# Side-chain replacements in a nanobody against a Mycobacteroides abscessus LexA family protein

Target, a LexA family protein from Mycobacteroides abscessus: MRVQEKAVLNFLTDYVGEHGYAPSYREICEGTGIRSSSSIQPVLDSLQDEGFIRHRARVSRAIALLR

Starting nanobody, numbered sequentially along the chain: QVQLQESGGGLVMTGGSLRLSCAVSGRTSSVNDFAWFRQAPGKEREFVSGMNWDDGTTYSADSVKDRFTISRDKTKNTVYLQMNSLKPEDTAVYYCAARRLRGGLVVLTVPAYKYWGQGTQVTVSS

Folding the sequences together gives this model.
Amino acid sequence: MRVQEKAVLNFLTDYVGEHGYAPSYREICEGTGIRSSSSIQPVLDSLQDEGFIRHRARVSRAIALLR
Amino acid sequence: QVQLQESGGGLVMTGGSLRLSCAVSGRTSSVNDFAWFRQAPGKEREFVSGMNWDDGTTYSADSVKDRFTISRDKTKNTVYLQMNSLKPEDTAVYYCAARRLRGGLVVLTVPAYKYWGQGTQVTVSS
């Protein structure tokens, strides 16, 4: 696993474990030091291909912030 | 508080089947995502299969998706793992896990789950 992917996975793990929902792309950037939110989607795609995350059917992808 | 207790483990021959049960007590409606993990000797705990309690949507690791089926019985407050065509590499302690999960992203790592059972041993002999 690449360093950036590990950083994002660790952040997602902690955030979802604490909150029960996914962080925004901005929150991922802030928590991992990634400078551009456009870099987030390819990392998420890679994590999904590796089996660490999944998207539920019929629910908005990744950005389903529950407010 | 939510408590999880696994049962149904044991010794089984290669090619055999087992059904694991996870008795769930103290569930609030917010605790809605359940999964099975397993840990073989010397290995990290790994995701096996999971499901949303409310709508029944399931997801499974590729290595088991054709052999293992997760299910639940809402009247018995129990989550099941049906394991078919068992192989020696399925030998592990199997853990039931639970959490509150909202939205469409499912994170399948150990720290992403809040509640855990104590585990049940499954041993597959050749």
């Amino acid at each position: 696993m690449r360093v950036q992917e590990k950083a994002v996975l660790n952040f997602l793990t902690d955030y979802v474990g604490e909150h029960g929902y996914a962080p925004s792309y901005r929150e991922i950037c802030e928590g991992t030091g990634i400078r551009s939110s456009s870099s987030i989607q390819p990392v998420l795609d890679s994590l999904q291909d590796e089996g660490f995350i999944r998207h539920r059917a019929r629910v908005s992808r990744a950005i389903a912030l529950l407010r | 508080q939510v408590q999880l207790q696994e049962s149904g483990g044991g010794l089984v021959m290669t090619g055999g089947s087992l059904r694991l049960s996870c008795a769930v007590s103290g569930r609030t409606s917010s605790v809605n995502d359940f999964a099975w993990f397993r840990q073989a000797p010397g290995k990290e705990r790994e995701f096996v299969s999971g499901m949303n309690w409310d709508d029944g949507t399931t997801y499974s690791a590729d290595s088991v998706k054709d052999r293992f089926t997760i299910s639940r019985d809402k009247t018995k407050n129990t989550v099941y793992l049906q394991m078919n065509s068992l192989k020696p590499e399925d030998t592990a302690v199997y853990y039931c896990a639970a959490r509150r999960l909202r939205g469409g992203l499912v994170v399948l790592t150990v720290p992403a789950y809040k509640y855990w059972g104590q585990g049940t041993q499954v041993t597959v002999s050749s």

All structures and binding outcomes here are predictions, with no experimental measurement behind them.

## p.Leu101Gln + p.Leu108Ile

With these CDR3 replacements, predicted affinity decreases, and the starting design remains the baseline. Position 101 is marginal to the interface with either side chain. Ile108 keeps the backbone hydrogen bond to target Phe52 but packs against target Arg54 in place of Ile53. Binder Val107 also loses Ile53, while binder Tyr59 gains Arg54. Poorer hydrophobic coverage of Ile53 may be the cost.

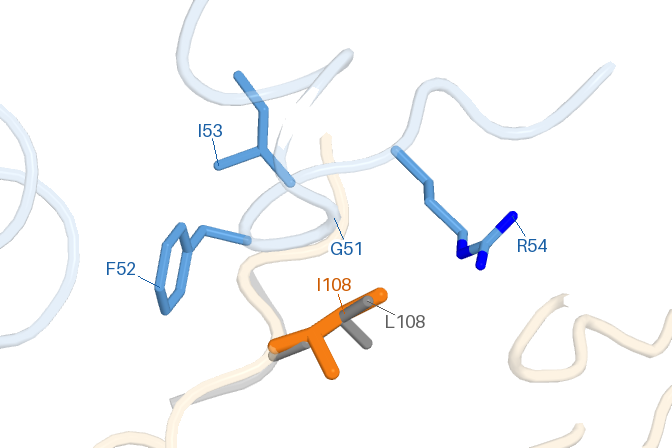
p.Leu108Ile beside target Phe52, Ile53 and Arg54, with the old side chain gray, the new one orange and target residues blue. Only one of the repeated predictions is pictured each time, with dashes for its possible hydrogen bonds; the text goes by what most predictions agree on, which may be fewer bonds.

## p.Thr109Ser

Predicted binding is reduced by this CDR3 replacement. Serine preserves the hydrogen bond and packing with target Thr13 but no longer reaches target Leu9. Although binder Leu105 gains target Leu12, the threonine methyl group appears useful against this helix, and Thr109 stays.

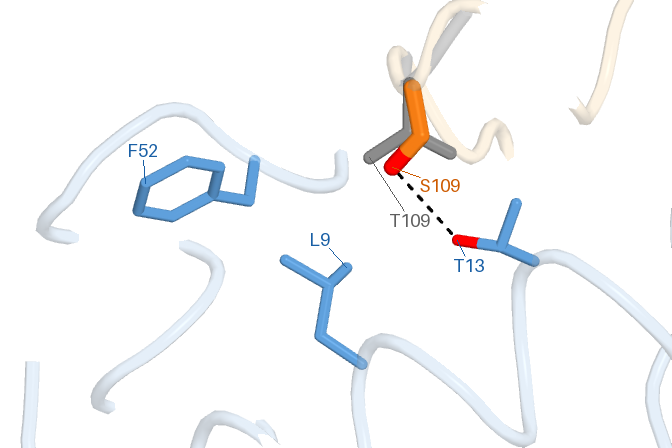
p.Thr109Ser with target Leu9, Thr13 and Phe52.

## p.Tyr59Gln + p.Arg99Leu + p.Leu105Glu

This combination is computed to be strongly unfavorable and yields no reliable pose. In the baseline, binder Tyr59 (CDR2) and Arg99 (CDR3) only graze the target, whereas Leu105 (CDR3) nestles against target Ala22, Ile53 and His55. A carboxylate in that largely nonpolar site is a plausible cause, though not isolated here.

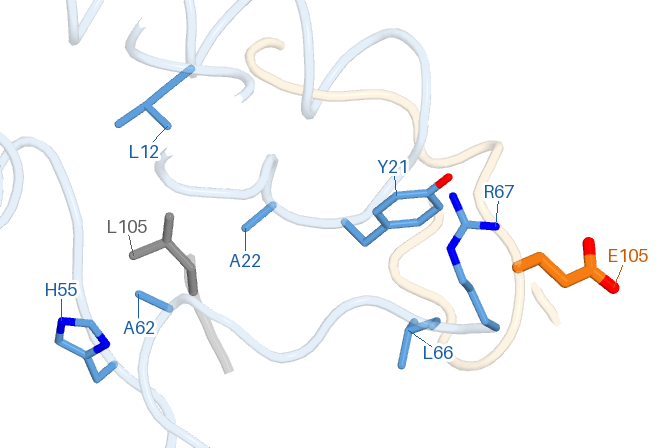
p.Leu105Glu, overlaid on the baseline pose, near target Leu12, Ala22 and His55.

## p.Leu101Arg + p.Gly103Val + p.Leu108Phe

Predicted affinity decreases sharply, and the complex cannot be modelled with confidence. Binder Leu101 and Gly103 make only glancing contact in the baseline, while Leu108 lies against target Phe52 and Ile53. Each replacement adds bulk to CDR3, which might crowd the interface or distort the loop.

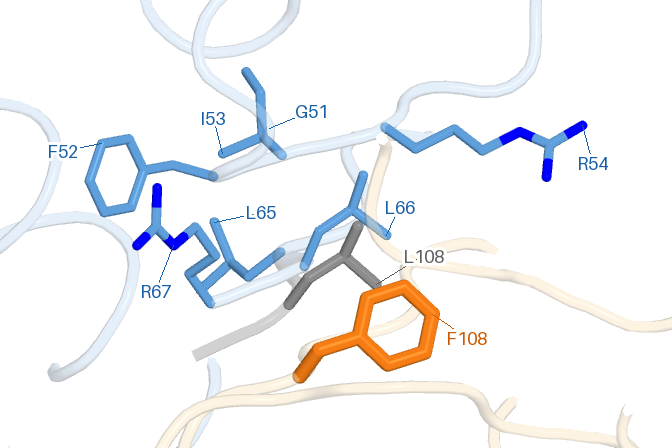
p.Leu108Phe with target Phe52, Ile53 and Arg54.

## p.Val106Trp

Predicted binding is improved, and this design becomes the baseline. Like valine, the CDR3 tryptophan forms a backbone hydrogen bond with target Arg54 and packs against Arg54 and Arg56, but it also reaches target His55. The broad indole ring probably suits this surface because it can lie along arginine side chains and interact with their positive charge.

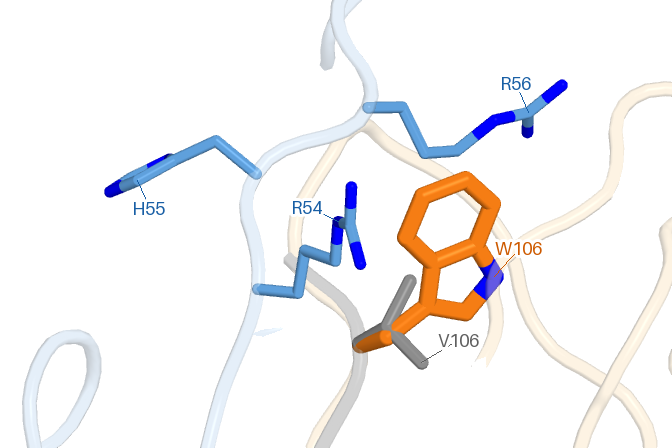
p.Val106Trp with target Arg54, His55 and Arg56.

## p.Leu101Ile + p.Gly103Ser

Predicted binding is greatly reduced, so neither replacement is kept. Position 101 still only brushes target Val16 and Gly20. Unlike glycine, Ser103 packs against target Tyr21 and hydrogen-bonds to the Ala22 backbone. Binder Arg102 and Val107 gain contacts with target His19 and Thr13, respectively. These additions do not explain the decline; strain in CDR3 is one possibility.

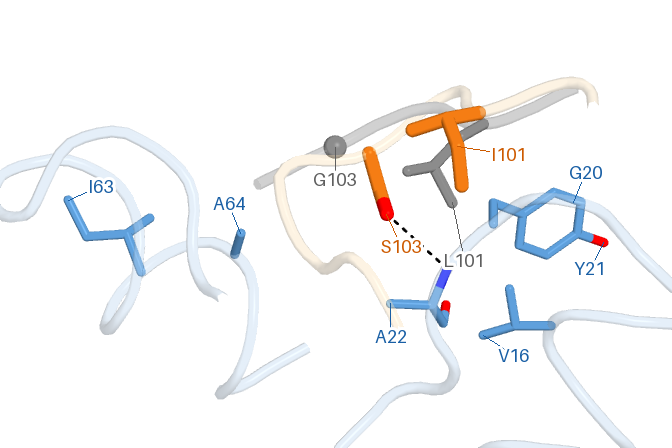
p.Gly103Ser and p.Leu101Ile with target Val16, Gly20, Tyr21 and Ala22.

## p.Asp55Tyr + p.Leu108Ala + p.Pro111Ile

Together these are computed to be highly unfavorable, leaving the binding mode unresolved. They remove the CDR2 charge paired with target Arg56, shorten the side chain covering target Phe52 and Ile53, and replace the rigid CDR3 proline resting on target Thr13. Any of these could contribute.

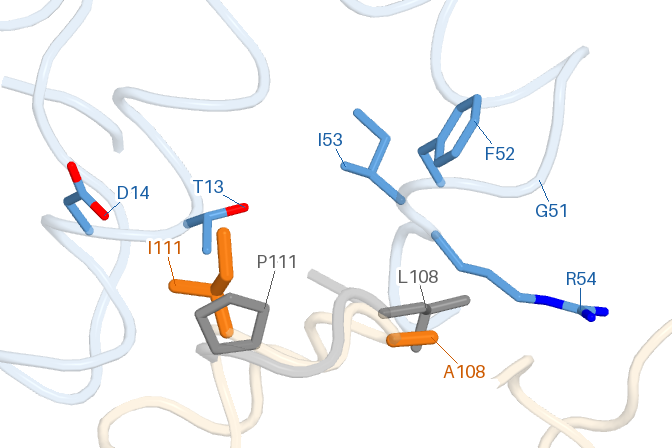
p.Leu108Ala and p.Pro111Ile, overlaid on the baseline pose, near target Thr13, Phe52 and Ile53.

## p.Asn52Leu + p.Gly104Arg

Predicted affinity decreases steeply, with no dependable pose. In the baseline, CDR2 Asn52 skims target Arg56, and CDR3 Gly104 pairs with that residue's backbone. An arginine at 104 may be repelled by target Arg56 and Arg58, although Leu52 could share responsibility.

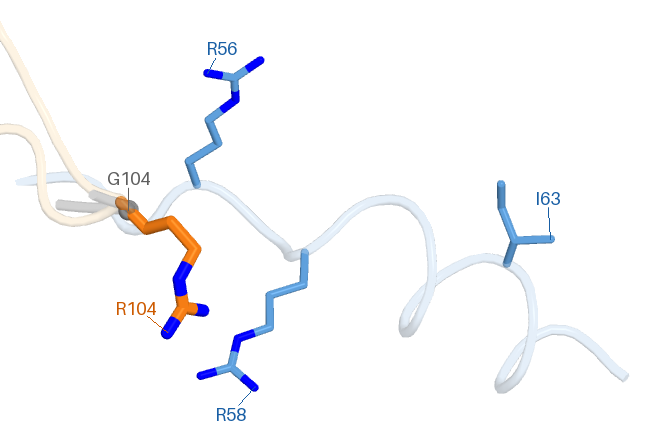
p.Gly104Arg with target Arg56, Arg58 and Ile63.

## p.Leu101Asn + p.Trp106Val

Here predicted binding is markedly reduced. Val106 retains its backbone bond and packing with target Arg54 but gives up His55 and Arg56, and Asn101 loses a faint contact with target Val16. Target Leu12 now meets binder Leu105 instead of Val107. The result is consistent with a benefit from Trp106, which stays, but Asn101 may add to the loss.

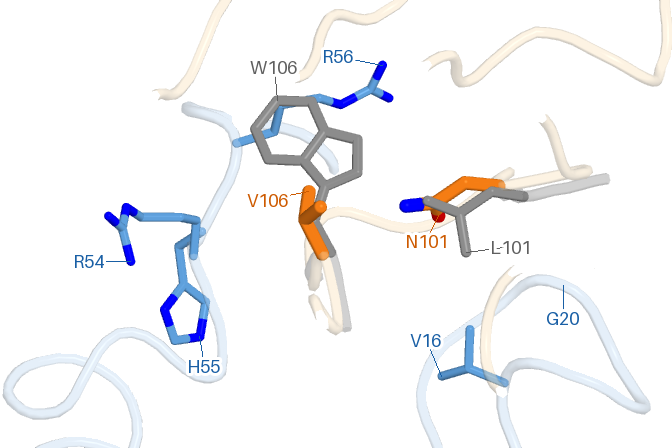
p.Trp106Val and p.Leu101Asn with target Val16, Gly20, Arg54, His55 and Arg56.

## p.Leu101Tyr + p.Arg102Ile + p.Leu105Tyr

This set is computed to be unfavorable. Each new side chain adds contact: Tyr101 with target Val16, Ile102 with Tyr21, and Tyr105 with Leu12 and the Pro23 backbone. However, binder Gly104 loses its backbone bond to target Arg56, and binder Val107 loses target Ile53. The larger rings may displace their CDR3 neighbors.

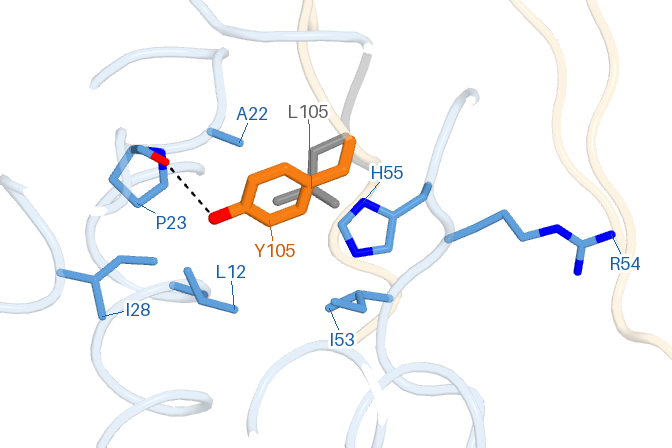
p.Leu105Tyr with target Leu12, Ala22, Pro23, Ile53 and His55.

## p.Asp55Ser

Predicted affinity decreases greatly with this CDR2 replacement alone. Aspartate forms a salt bridge with target Arg56, whereas neutral serine makes no persistent target contact. The negative charge appears to be an important anchor, and Asp55 is retained.

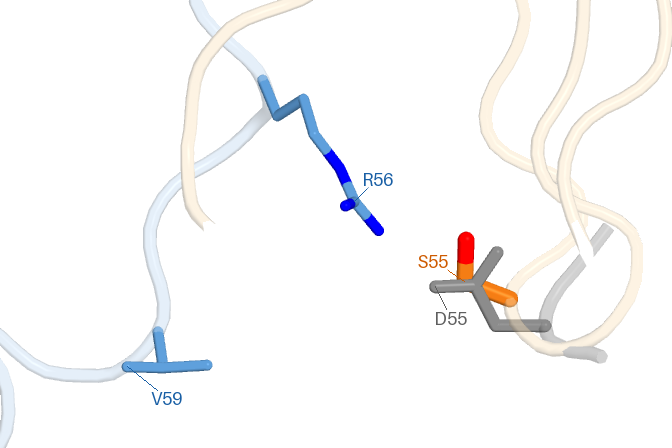
p.Asp55Ser with target Arg56 and Val59.

## p.Leu105Arg

Arginine at 105 is computed to be very unfavorable, and no credible pose emerges. The site that leucine fills among target Ala22, Ile53 and His55 probably cannot accommodate a long, charged side chain that needs to stay solvated.

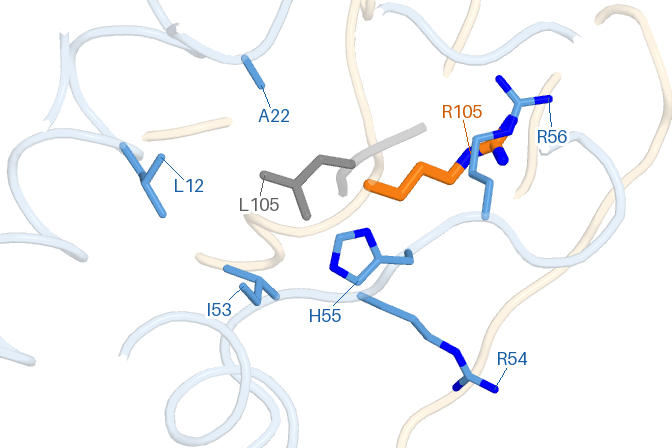
p.Leu105Arg, overlaid on the baseline pose, near target Ala22, Ile53 and His55.

## p.Asn52Asp + p.Ala112Pro

Predicted binding is severely reduced, and the nanobody's placement becomes uncertain. Both positions are peripheral, with binder Asn52 near target Arg56 and CDR3 Ala112 near target Thr13 and Gly17, so contacts offer little explanation. Proline may constrain the loop unsuitably.

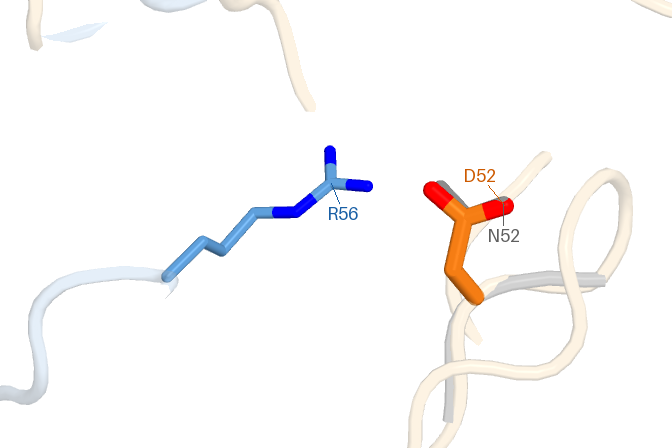
p.Asn52Asp, overlaid on the baseline pose, near target Arg56.

## p.Leu105Glu

With glutamate at 105 as the only change, predicted affinity decreases drastically and no pose is reliable. This replacement could therefore account for the earlier loss in combination with Gln59 and Leu99. The site beside target Ala22 and Ile53 appears to reject either charge, and the baseline keeps Leu105.

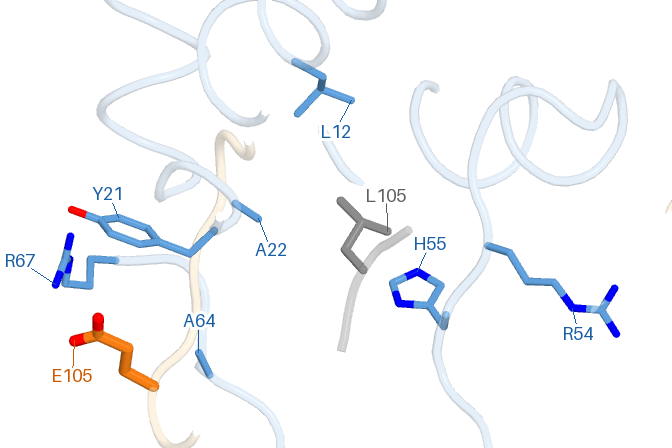
p.Leu105Glu, overlaid on the baseline pose, near target Leu12, Ala22 and His55.

## p.Asn52Ser + p.Arg102Val + p.Gly104Asp

Predicted affinity increases, and all three replacements enter the baseline. Ser52 remains peripheral, and Val102 preserves the backbone bond to target Gly20. Asp104 keeps glycine's backbone bond to target Arg56 and adds a salt bridge with target Arg58. That bridge, together with removal of the positive Arg102, plausibly suits this basic surface, but the contributions are not separated.

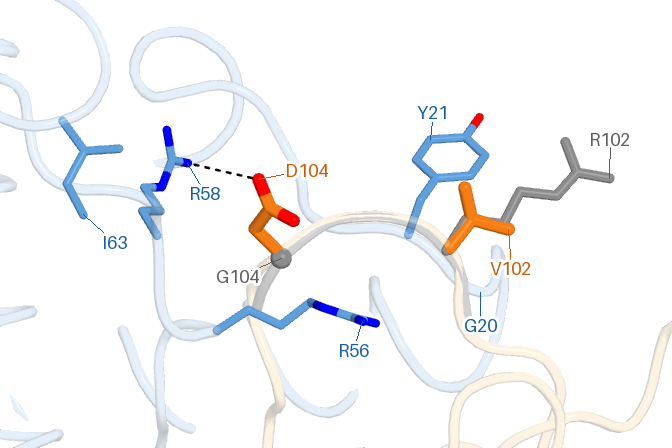
p.Gly104Asp and p.Arg102Val with target Gly20, Arg56 and Arg58.

## p.Thr57Gln + p.Asp104Tyr

Predicted binding is improved, making this the new baseline. In CDR2, position 57 exchanges a hydrogen bond to target Arg56 for one to the target Ala57 backbone. Tyr104 gives up the salt bridge but keeps the Arg56 backbone bond, packs against target Ala22 and Tyr25, and hydrogen-bonds to the Pro23 backbone. Binder Leu105 also gains target Leu12. An aromatic ring with a polar tip may use this site more fully than aspartate, though Gln57 could also help.

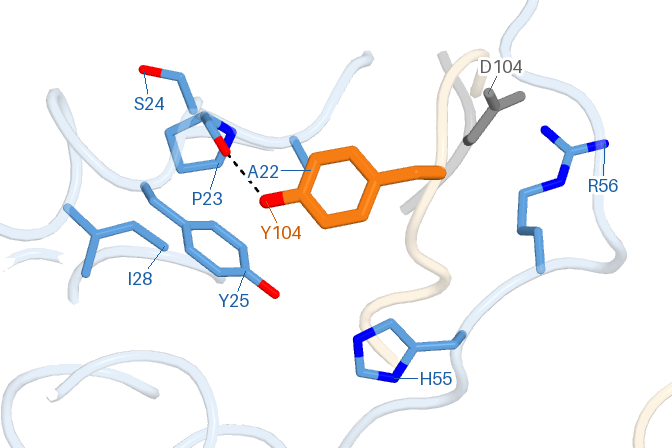
p.Asp104Tyr with target Ala22, Pro23, Tyr25 and Arg56.

## p.Trp106Leu + p.Leu108Gln

This pair is computed to be strongly unfavorable and is not kept. Both backbone bonds survive, but Leu106 misses target His55, and polar Gln108 no longer packs against target Phe52 or Ile53. Binder Tyr104 gains target Ala64, apparently without compensating. Backbone pairing seems insufficient without side-chain coverage.

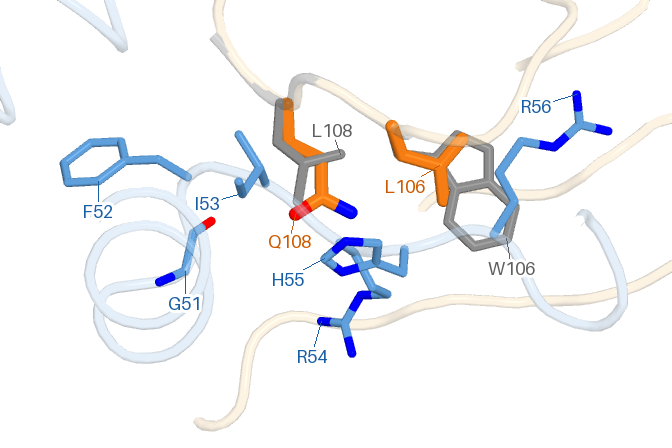
p.Trp106Leu and p.Leu108Gln with target Phe52, Ile53, Arg54, His55 and Arg56.

## p.Arg100Met + p.Tyr104Ile + p.Leu108Glu

Predicted binding is heavily reduced, with no well-defined pose, and the baseline stands. Met100 lacks arginine's side-chain donors for the target His19 backbone, and Ile104 lacks the hydroxyl that could reach target Pro23. Glu108 would bring charge against hydrophobic target Phe52 and Ile53. Each is a plausible liability.

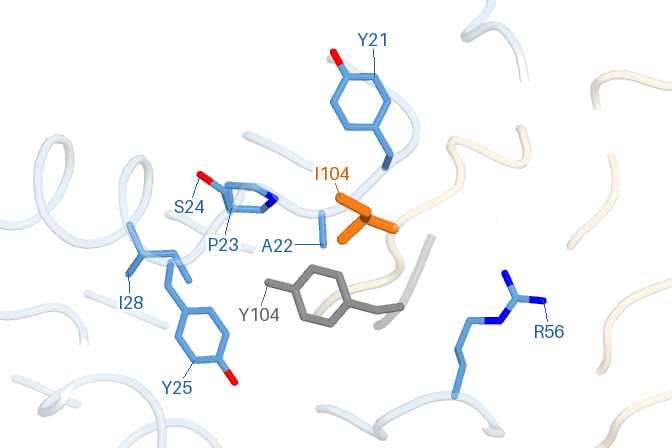
p.Tyr104Ile, overlaid on the baseline pose, near target Ala22, Pro23, Tyr25 and Arg56.

## Final design and target preferences

The best design carries p.Asn52Ser + p.Thr57Gln + p.Arg102Val + p.Gly104Tyr + p.Val106Trp. Its predicted binding is greatly improved over the start, and its interface is modelled with confidence.

Final sequence: QVQLQESGGGLVMTGGSLRLSCAVSGRTSSVNDFAWFRQAPGKEREFVSGMSWDDGQTYSADSVKDRFTISRDKTKNTVYLQMNSLKPEDTAVYYCAARRLVGYLWVLTVPAYKYWGQGTQVTVSS

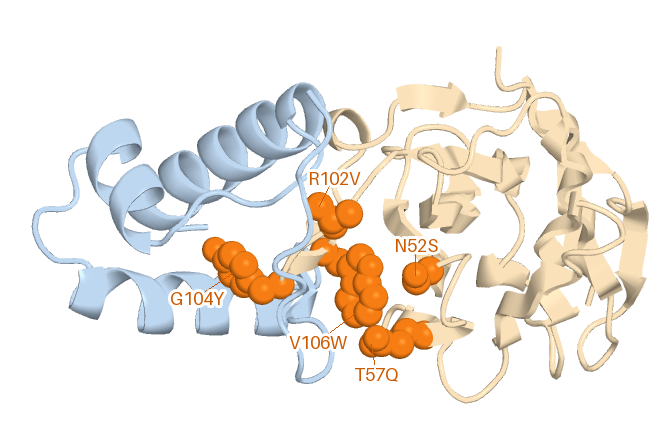
The final complex, with the target pale blue, the binder pale orange and side chains that differ from the start as orange spheres.

The predictions favor a CDR3 whose backbone pairs with target Gly20, Arg56, Arg54 and Phe52 through binder positions 102, 104, 106 and 108. Side chains complete the fit: tryptophan at 106 over target Arg54 to Arg56, uncharged leucine at 105 beside Ala22 and Ile53, and threonine at 109 against Leu9 and Thr13. Leucine at 108 and tyrosine at 104 are also favored, although tested only in combinations. Binder Arg100, Val107 and Pro111 supply further contacts with the target helix. In CDR2, aspartate is preferred to serine at 55, even though its salt bridge is not among the final model's contacts.

The predictions argue against charge at 105, against trimming 106 or 109 and, less certainly, against polar residues at 108 or positive charge at 104. Every design that alters Leu101 or Gly103 also fares worse, always alongside other replacements, so even lightly contacting loop positions warrant caution.